Target, the ribonuclease toxin immunity protein CdiI from Roseateles chitosanitabidus: MQIFPNVDSRVDEDWIVKEFFNYISEEDFVGCLSSIVNRDGCVLDEEYCLFPDLSPDGDFVGVKVGTFGNERIYSEAEFLVFLRAACGRYSEKHPEATVVISGLLSSMPWDASPGGLRSSCEF

Starting binder, a nanobody numbered sequentially along its chain: EVQLVESGGGLVQTGDSLRLSCAASGSNVGDNSVAWFRQAPGKQRELVARVTRQDGLIYADFAKVRFTISRDTAKQTVYLQMSSLRPEDTAVYYCAVTVDYVQYWGQGTQVTVSS

Predicted structure:
């Protein structure tokens, strides 16, 4: 069972990011998550997640996600919703990864809160 | 050794339905991305629909209302259900499977929609 079931591009405007997370959950979830939280991006086969500072185009704001020649740019806040949901659902299916995933999420340098300039020490 | 054979094409009228079938051998359609493409005379080949290894369904904009892709792993067959056909759907329809980054194609089946 996929971590985001019933992905269908006809009825789900968020199908691209869901397909991306479904793919990496079967290939290398923790490795790809590590690259994403550090804003290095992740490219596996026909799937990718890119940030502006590493993209050849470099002229977008947010997170560019693609699959099979289709792409969409998500705001960081929208992307974080899907990232946290994916992590929760993956951890539920793979409880042995829970500590590593929690560590990666807590170390994440970016913050979607209004105002945006909070210290990482505010836990 | 991967072989794909399409069937179910033909001449139909505007508004009709057709189901295309693609019989696969030499690969497992459940373990690989499978897709339907079409090519009209004088046009580039274009994606119609794809089912990913993760069972994700991807449709081109022209297909998302009227066409449905599915696969039957027990029969090793991929289907394209087409409804409300229009003359602009006239094309050769191709089944494709991607195995280890190599894309294999069938011979195609002609669909002709008369007005």
């Amino acid at each position: 069972m996929q971590i985001f079931p019933n992905v269908d591009s006809r009825v789900d405007e968020d199908w691209i990011v869901k397909e991306f997370f479904n793919y990496i959950s079967e290939e290398d979830f923790v490795g790809c998550l590590s690259s994403i939280v550090n804003r290095d991006g992740c490219v596996l086969d026909e799937e990718y997640c890119l940030f502006p500072d590493l993209s050849p185009d470099g002229d977008f704001v947010g997170v560019k996600v693609g699959t099979f020649g289709n792409e969409r740019i998500y705001s960081e806040a929208e992307f974080l919703v899907f990232l946290r949901a994916a992590c929760g659902r993956y951890s539920e299916k793979h409880p042995e990864a829970t500590v590593v995933i929690s560590g990666l999420l807590s170390s994440m340098p970016w913050d979607a809160s209004p105002g945006g300039l909070r210290s990482s020490c505010e836990f | 050794e991967v072989q794909l054979v399409e069937s179910g094409g033909g001449l139909v009228q505007t508004g009709d339905s057709l189901r295309l079938s693609c019989a696969a051998s030499g690969s497992n359609v459940g373990d690989n991305s499978v897709a339907w493409f079409r090519q009209a005379p004088g046009k580039q080949r274009e994606l119609v629909a794809r089912v990913t290894r993760q069972d994700g369904l991807i449709y081109a904009d022209f297909a998302k209302v009227r066409f449905t892709i599915s696969r039957d792993t027990a029969k090793q067959t991929v289907y394209l259900q087409m409804s409300s056909l229009r003359p602009e759907d006239t094309a050769v329809y191709y089944c494709a499977v991607t195995v280890d980054y190599v894309q294999y194609w069938g011979q195609g089946t002609q669909v002709t929609v008369s007005s």

Nothing here is measured: all structures and effects on binding are computer predictions.

Q: Should I worry that I58K+Y59W might wreck binding?

A: Yes, binding is predicted to worsen sharply. In the parent's CDR2, Ile58 rests against target Trp15 and Phe68, while Tyr59 packs on target Arg10 and hydrogen-bonds through backbone to target Ser9. The variant has no reliable placement. Lysine may suit the aromatic patch poorly, but either substitution could be responsible.

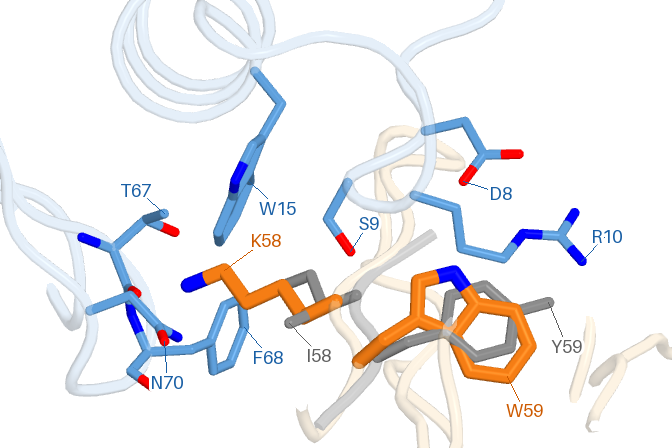
I58K+Y59W overlaid on the parent's pose near Arg10, Trp15 and Phe68, with old side chains gray, new ones orange and target residues blue. Throughout, dashed lines are the polar contacts of just the one model drawn; a bond that most other predictions lack is treated as absent in the text.

Q: Does G56H strengthen the binder's hold on the target?

A: No, predicted binding gets much weaker. Gly56 in CDR2 only grazes target Val7 and Glu19. With histidine the complex becomes uncertain, perhaps because a ring needs more room than this spot offers.

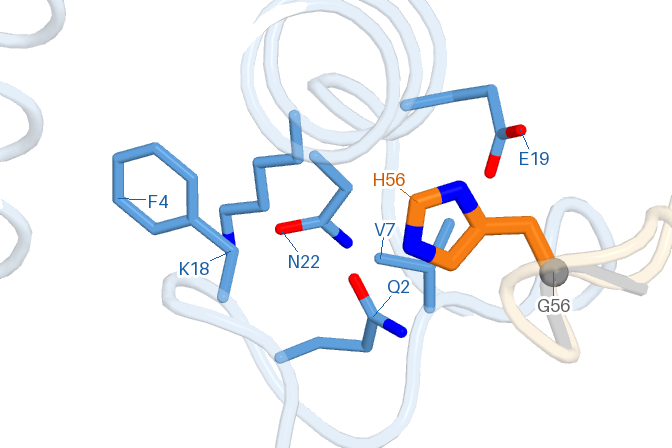
G56H overlaid near target Val7 and Glu19.

Q: If I introduce Y59L, does binding go down?

A: Yes, it is predicted to drop steeply, with no dependable binding arrangement. Leucine could still make the backbone-mediated bond to target Ser9, so the likelier loss is the flat tyrosine ring against target Arg10.

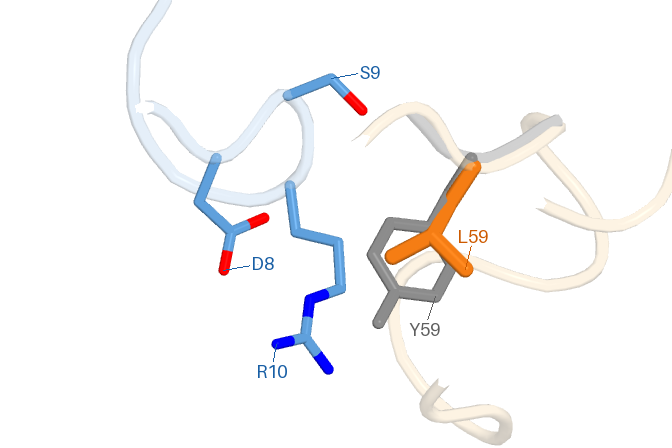
Y59L overlaid near target Asp8, Ser9 and Arg10.

Q: What happens to binding in the S33T+D55F variant?

A: It is expected to fall a long way. Ser33 in CDR1 touches target Phe68, and Asp55 in CDR2 just brushes target Val7. Both substitutions add bulk, but without a trustworthy model of the complex the cause is unclear.

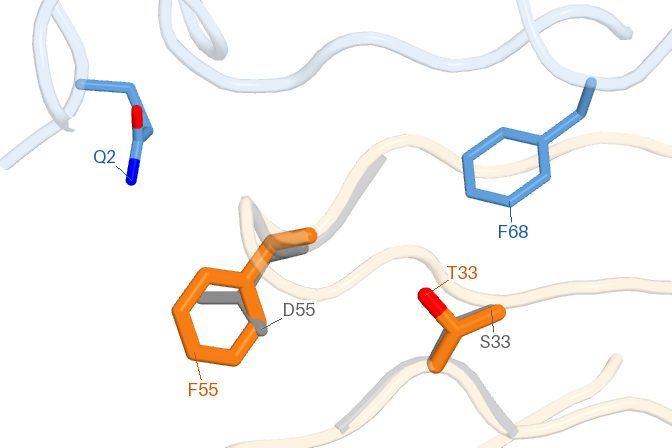
S33T+D55F overlaid near target Gln2 and Phe68.

Q: How does D55Y+L57V alter the interaction?

A: The predicted interaction is greatly diminished, leaving no clear pose. The parent's Leu57 pairs backbone to backbone with target Val7 and Ser9 and packs on target Asp8, whereas Asp55 hardly makes contact. An aromatic residue at 55 again accompanies a loss, so it may disturb CDR2, though it is not tested alone.

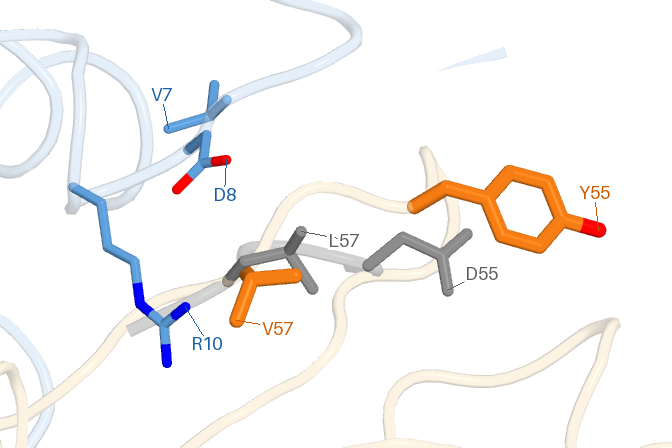
D55Y+L57V beside target Val7, Asp8 and Arg10.

Q: Could Q54K be a problem for binding?

A: Yes, binding is predicted to be far worse. Gln54 in CDR2 lies against target Gln2, Asn22, Tyr23 and Glu26, hydrogen-bonding to the last. Lysine looks attractive beside a glutamate, yet the binder finds no convincing position. Charge alone does not explain this; the longer side chain may fit badly.

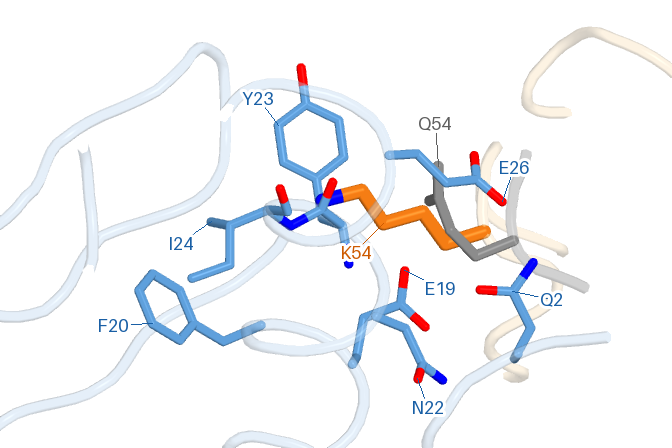
Q54K overlaid near target Asn22, Tyr23 and Glu26.

Q: Does R50Y+Y101R tighten the binder's grip?

A: No, the modelled grip is much weaker. Arg50 in CDR2 packs on target Phe68, and Tyr101 in CDR3 touches and hydrogen-bonds to target Asp45. Arginine could in principle pair with that aspartate, but no credible complex emerges, and the two effects cannot be separated.

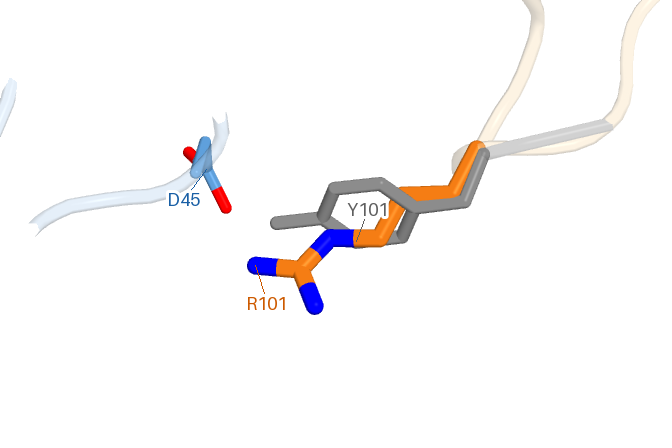
Y101R overlaid near target Asp45.

Q: If I introduce Y59R+Y101F, does binding go down?

A: Yes, the prediction drops heavily and the pose is unresolved. Arginine at 59 would put a positive charge beside target Arg10, while phenylalanine at 101 lacks tyrosine's hydroxyl for bonding to target Asp45. Either could contribute.

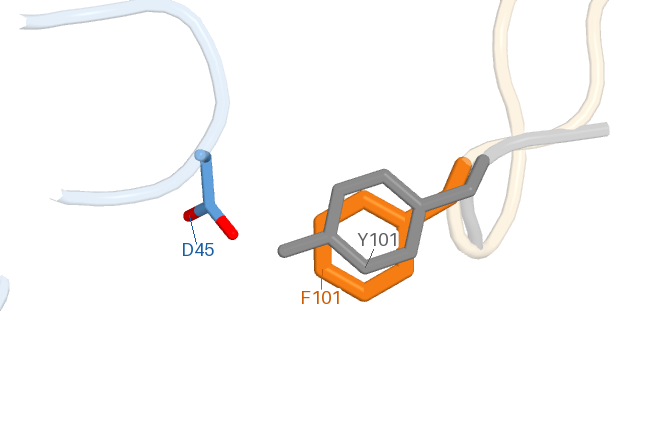
Y101F overlaid near target Asp45.

Q: What happens to binding with R50V+I58S?

A: It is predicted to go down markedly, with no settled placement. Arg50 and Ile58 both cover target Phe68, and Ile58 also meets target Trp15. Shortening both plausibly leaves these rings with too little to pack against.

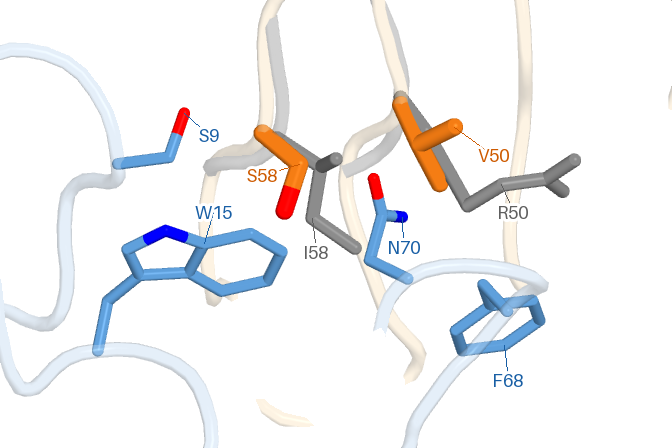
R50V+I58S overlaid near target Trp15 and Phe68.

Q: How does N32Y+D100G change the interaction?

A: The predicted interaction is greatly enhanced, and this variant becomes the parent. Position 32 in CDR1 makes no steady target contact before or after. Asp100 in CDR3 has none either, while Gly100 skims target Asp45 and Glu46.

Binder Thr98 now packs on target Phe68, which Ile58 no longer touches. Framework Thr68 loses its hydrogen bond to target Arg10, and Tyr101 now bonds to the backbone of target Asp45 rather than its side chain. Removing a negative charge near two acidic residues may help, as may glycine's flexibility, but neither substitution is isolated.

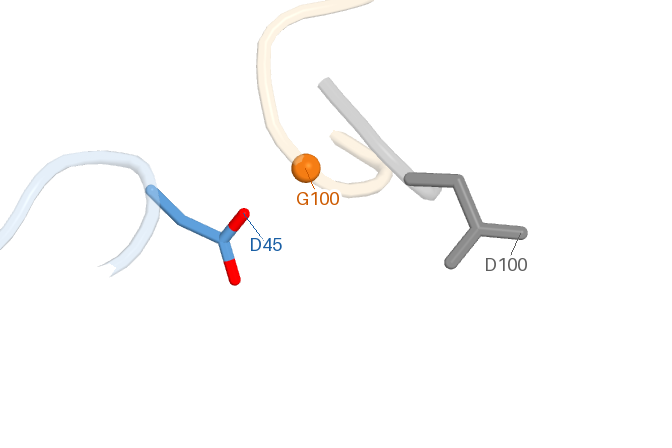
D100G near target Asp45, with the old binder overlaid on the new pose.

Q: Should I worry about R50V+Y101N?

A: Yes, computed binding is far below the new parent's, and the docking is uncertain. Valine may not reach target Phe68 as Arg50 does, and asparagine offers target Asp45 less packing surface than Tyr101. The blame cannot be divided.

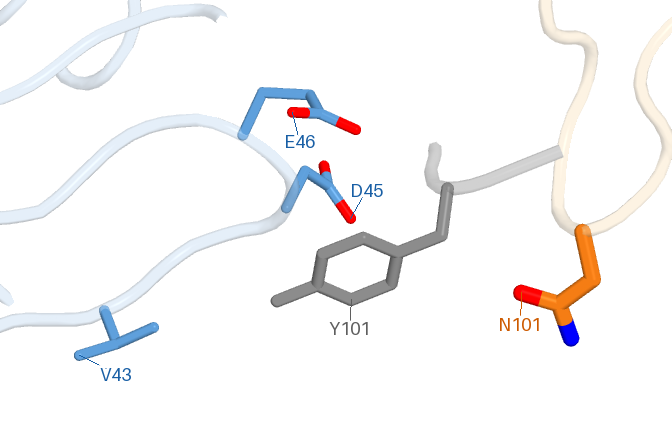
Y101N overlaid near target Val43, Asp45 and Glu46.

Q: Does I58Y strengthen the hold on the target?

A: No, it is predicted to weaken it severely. Ile58 packs on target Trp15, and tyrosine yields no reliable complex. A compact, branched side chain seems to fit here better than a large ring.

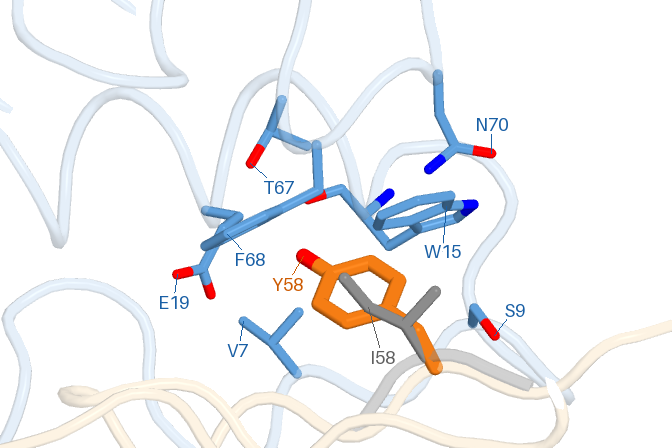
I58Y overlaid near target Trp15 and Phe68.

Q: If I introduce L57V+Y101L, does binding go down?

A: No, predicted binding holds roughly steady, and the parent is kept. Val57 retains the backbone pairing with target Val7 and Ser9 and the packing on target Asp8, losing one further bond to Ser9. Leu101 gives up the hydrogen bond to target Asp45 but packs on both Asp45 and Glu46. Valine's tolerance here casts more suspicion on D55Y in the earlier pairing.

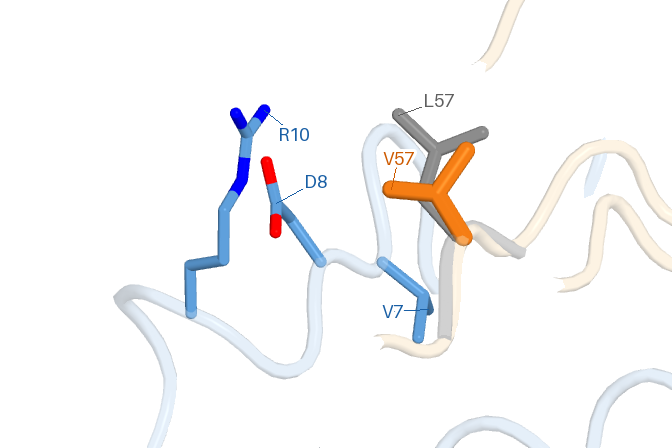
L57V beside target Val7, Asp8 and Arg10.

Q: What happens to binding in the T52R+I58L variant?

A: It is expected to fall sharply, with no clear pose. Thr52 in CDR2 hydrogen-bonds to target Glu19 and packs against it and target Phe68. Arginine may be too long for that space, and leucine may meet target Trp15 less snugly than isoleucine.

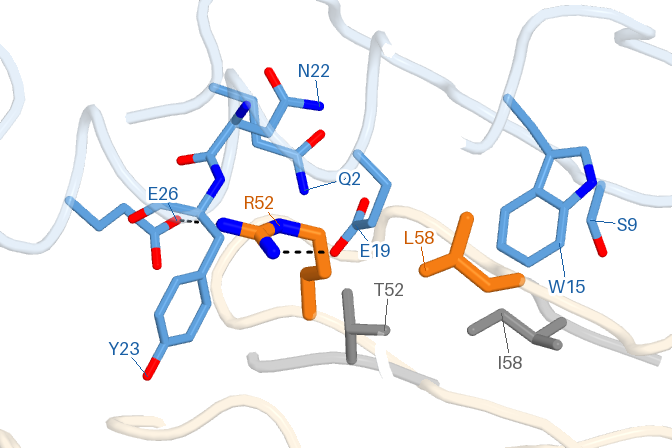
T52R+I58L near target Trp15, Glu19 and Tyr23.

Q: How does T52I+Y59L alter the interaction?

A: The modelled interaction is much diminished, and its geometry is doubtful. Isoleucine lacks the hydroxyl that Thr52 offers target Glu19. However, Y59L already gives a large loss alone, so this trial says little about position 52.

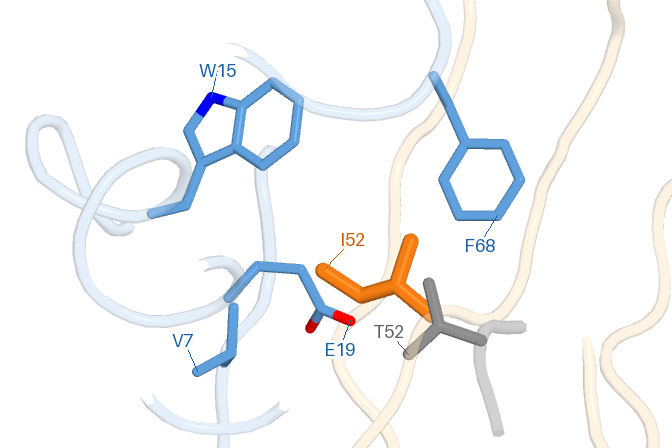
T52I overlaid near target Glu19 and Phe68.

Q: Should I worry that Q54E+G56A might wreck binding?

A: No, it is predicted to enhance binding, and both substitutions carry forward. Ala56 packs on target Val7 and Glu19, which glycine only grazed, and binder Arg53 gains contact with target Tyr23. Glu54 still meets target Gln2, Asn22 and Tyr23, but loses the hydrogen bond to target Glu26 and now touches the like-charged Glu19.

A methyl group at 56 plausibly fills a gap too small for histidine, outweighing any repulsion, though the credit belongs to the pair.

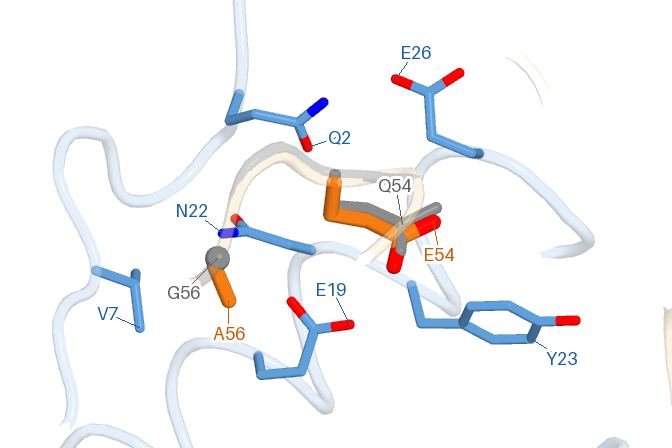
Q54E+G56A beside target Val7, Glu19, Tyr23 and Glu26.

Q: Does Y101L strengthen the binder's hold?

A: Yes, predicted binding strengthens, and the substitution is kept. In this parent Tyr101 only packs on target Asp45, so there is no hydrogen bond to forfeit. Leucine reaches target Glu46 as well, suggesting a better fit along this loop. Its neutral showing with L57V could reflect that partner or the different parent.

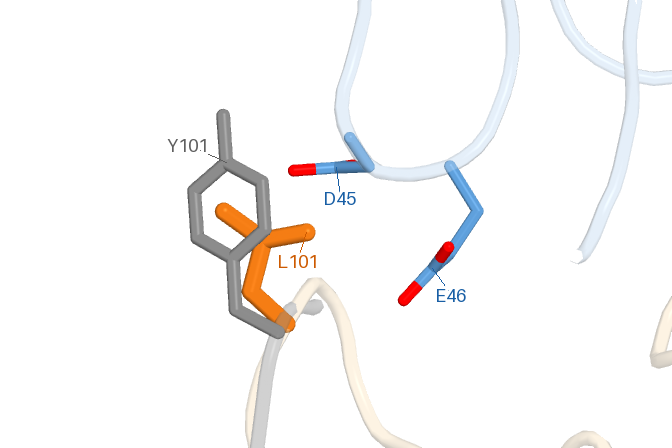
Y101L beside target Asp45 and Glu46.

The best design carries N32Y+Q54E+G56A+D100G+Y101L. It has a confidently modelled interface and is predicted to bind far better than the start: EVQLVESGGGLVQTGDSLRLSCAASGSNVGDYSVAWFRQAPGKQRELVARVTREDALIYADFAKVRFTISRDTAKQTVYLQMSSLRPEDTAVYYCAVTVGLVQYWGQGTQVTVSS

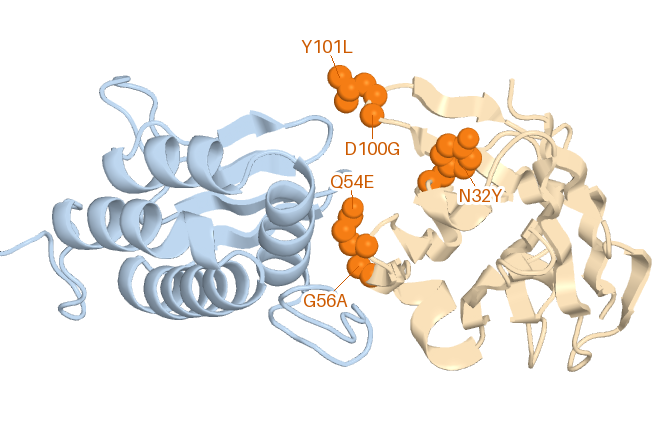
The final complex, with the target pale blue, the binder pale orange and side chains that differ from the start as orange spheres.

The predictions favor a binder whose CDR2 carries most of the interface. Leu57 pairs its backbone with target Val7 and Ser9, with valine also tolerated. Ile58 supplies a branched hydrophobic group for target Trp15, and Tyr59 a ring for target Arg10, which framework Lys64 also touches. Thr52 offers a hydroxyl to target Glu19, Arg53 forms a salt bridge with target Glu27, and binder Ser33, Arg50, Thr52 and Thr98 surround target Phe68.

They also favor glutamine or glutamate at binder position 54, a small residue at 56, tyrosine at 32 together with glycine at 100, and leucine at 101 against target Asp45 and Glu46. The clearest substitutions to avoid are Q54K, G56H, I58Y and Y59L, each a large predicted loss alone. Replacing Arg50, Thr52 or Asp55 also looks risky, though only paired substitutions support that. Throughout, fit appears to be a better guide than simply adding positive charge near the target's acidic residues.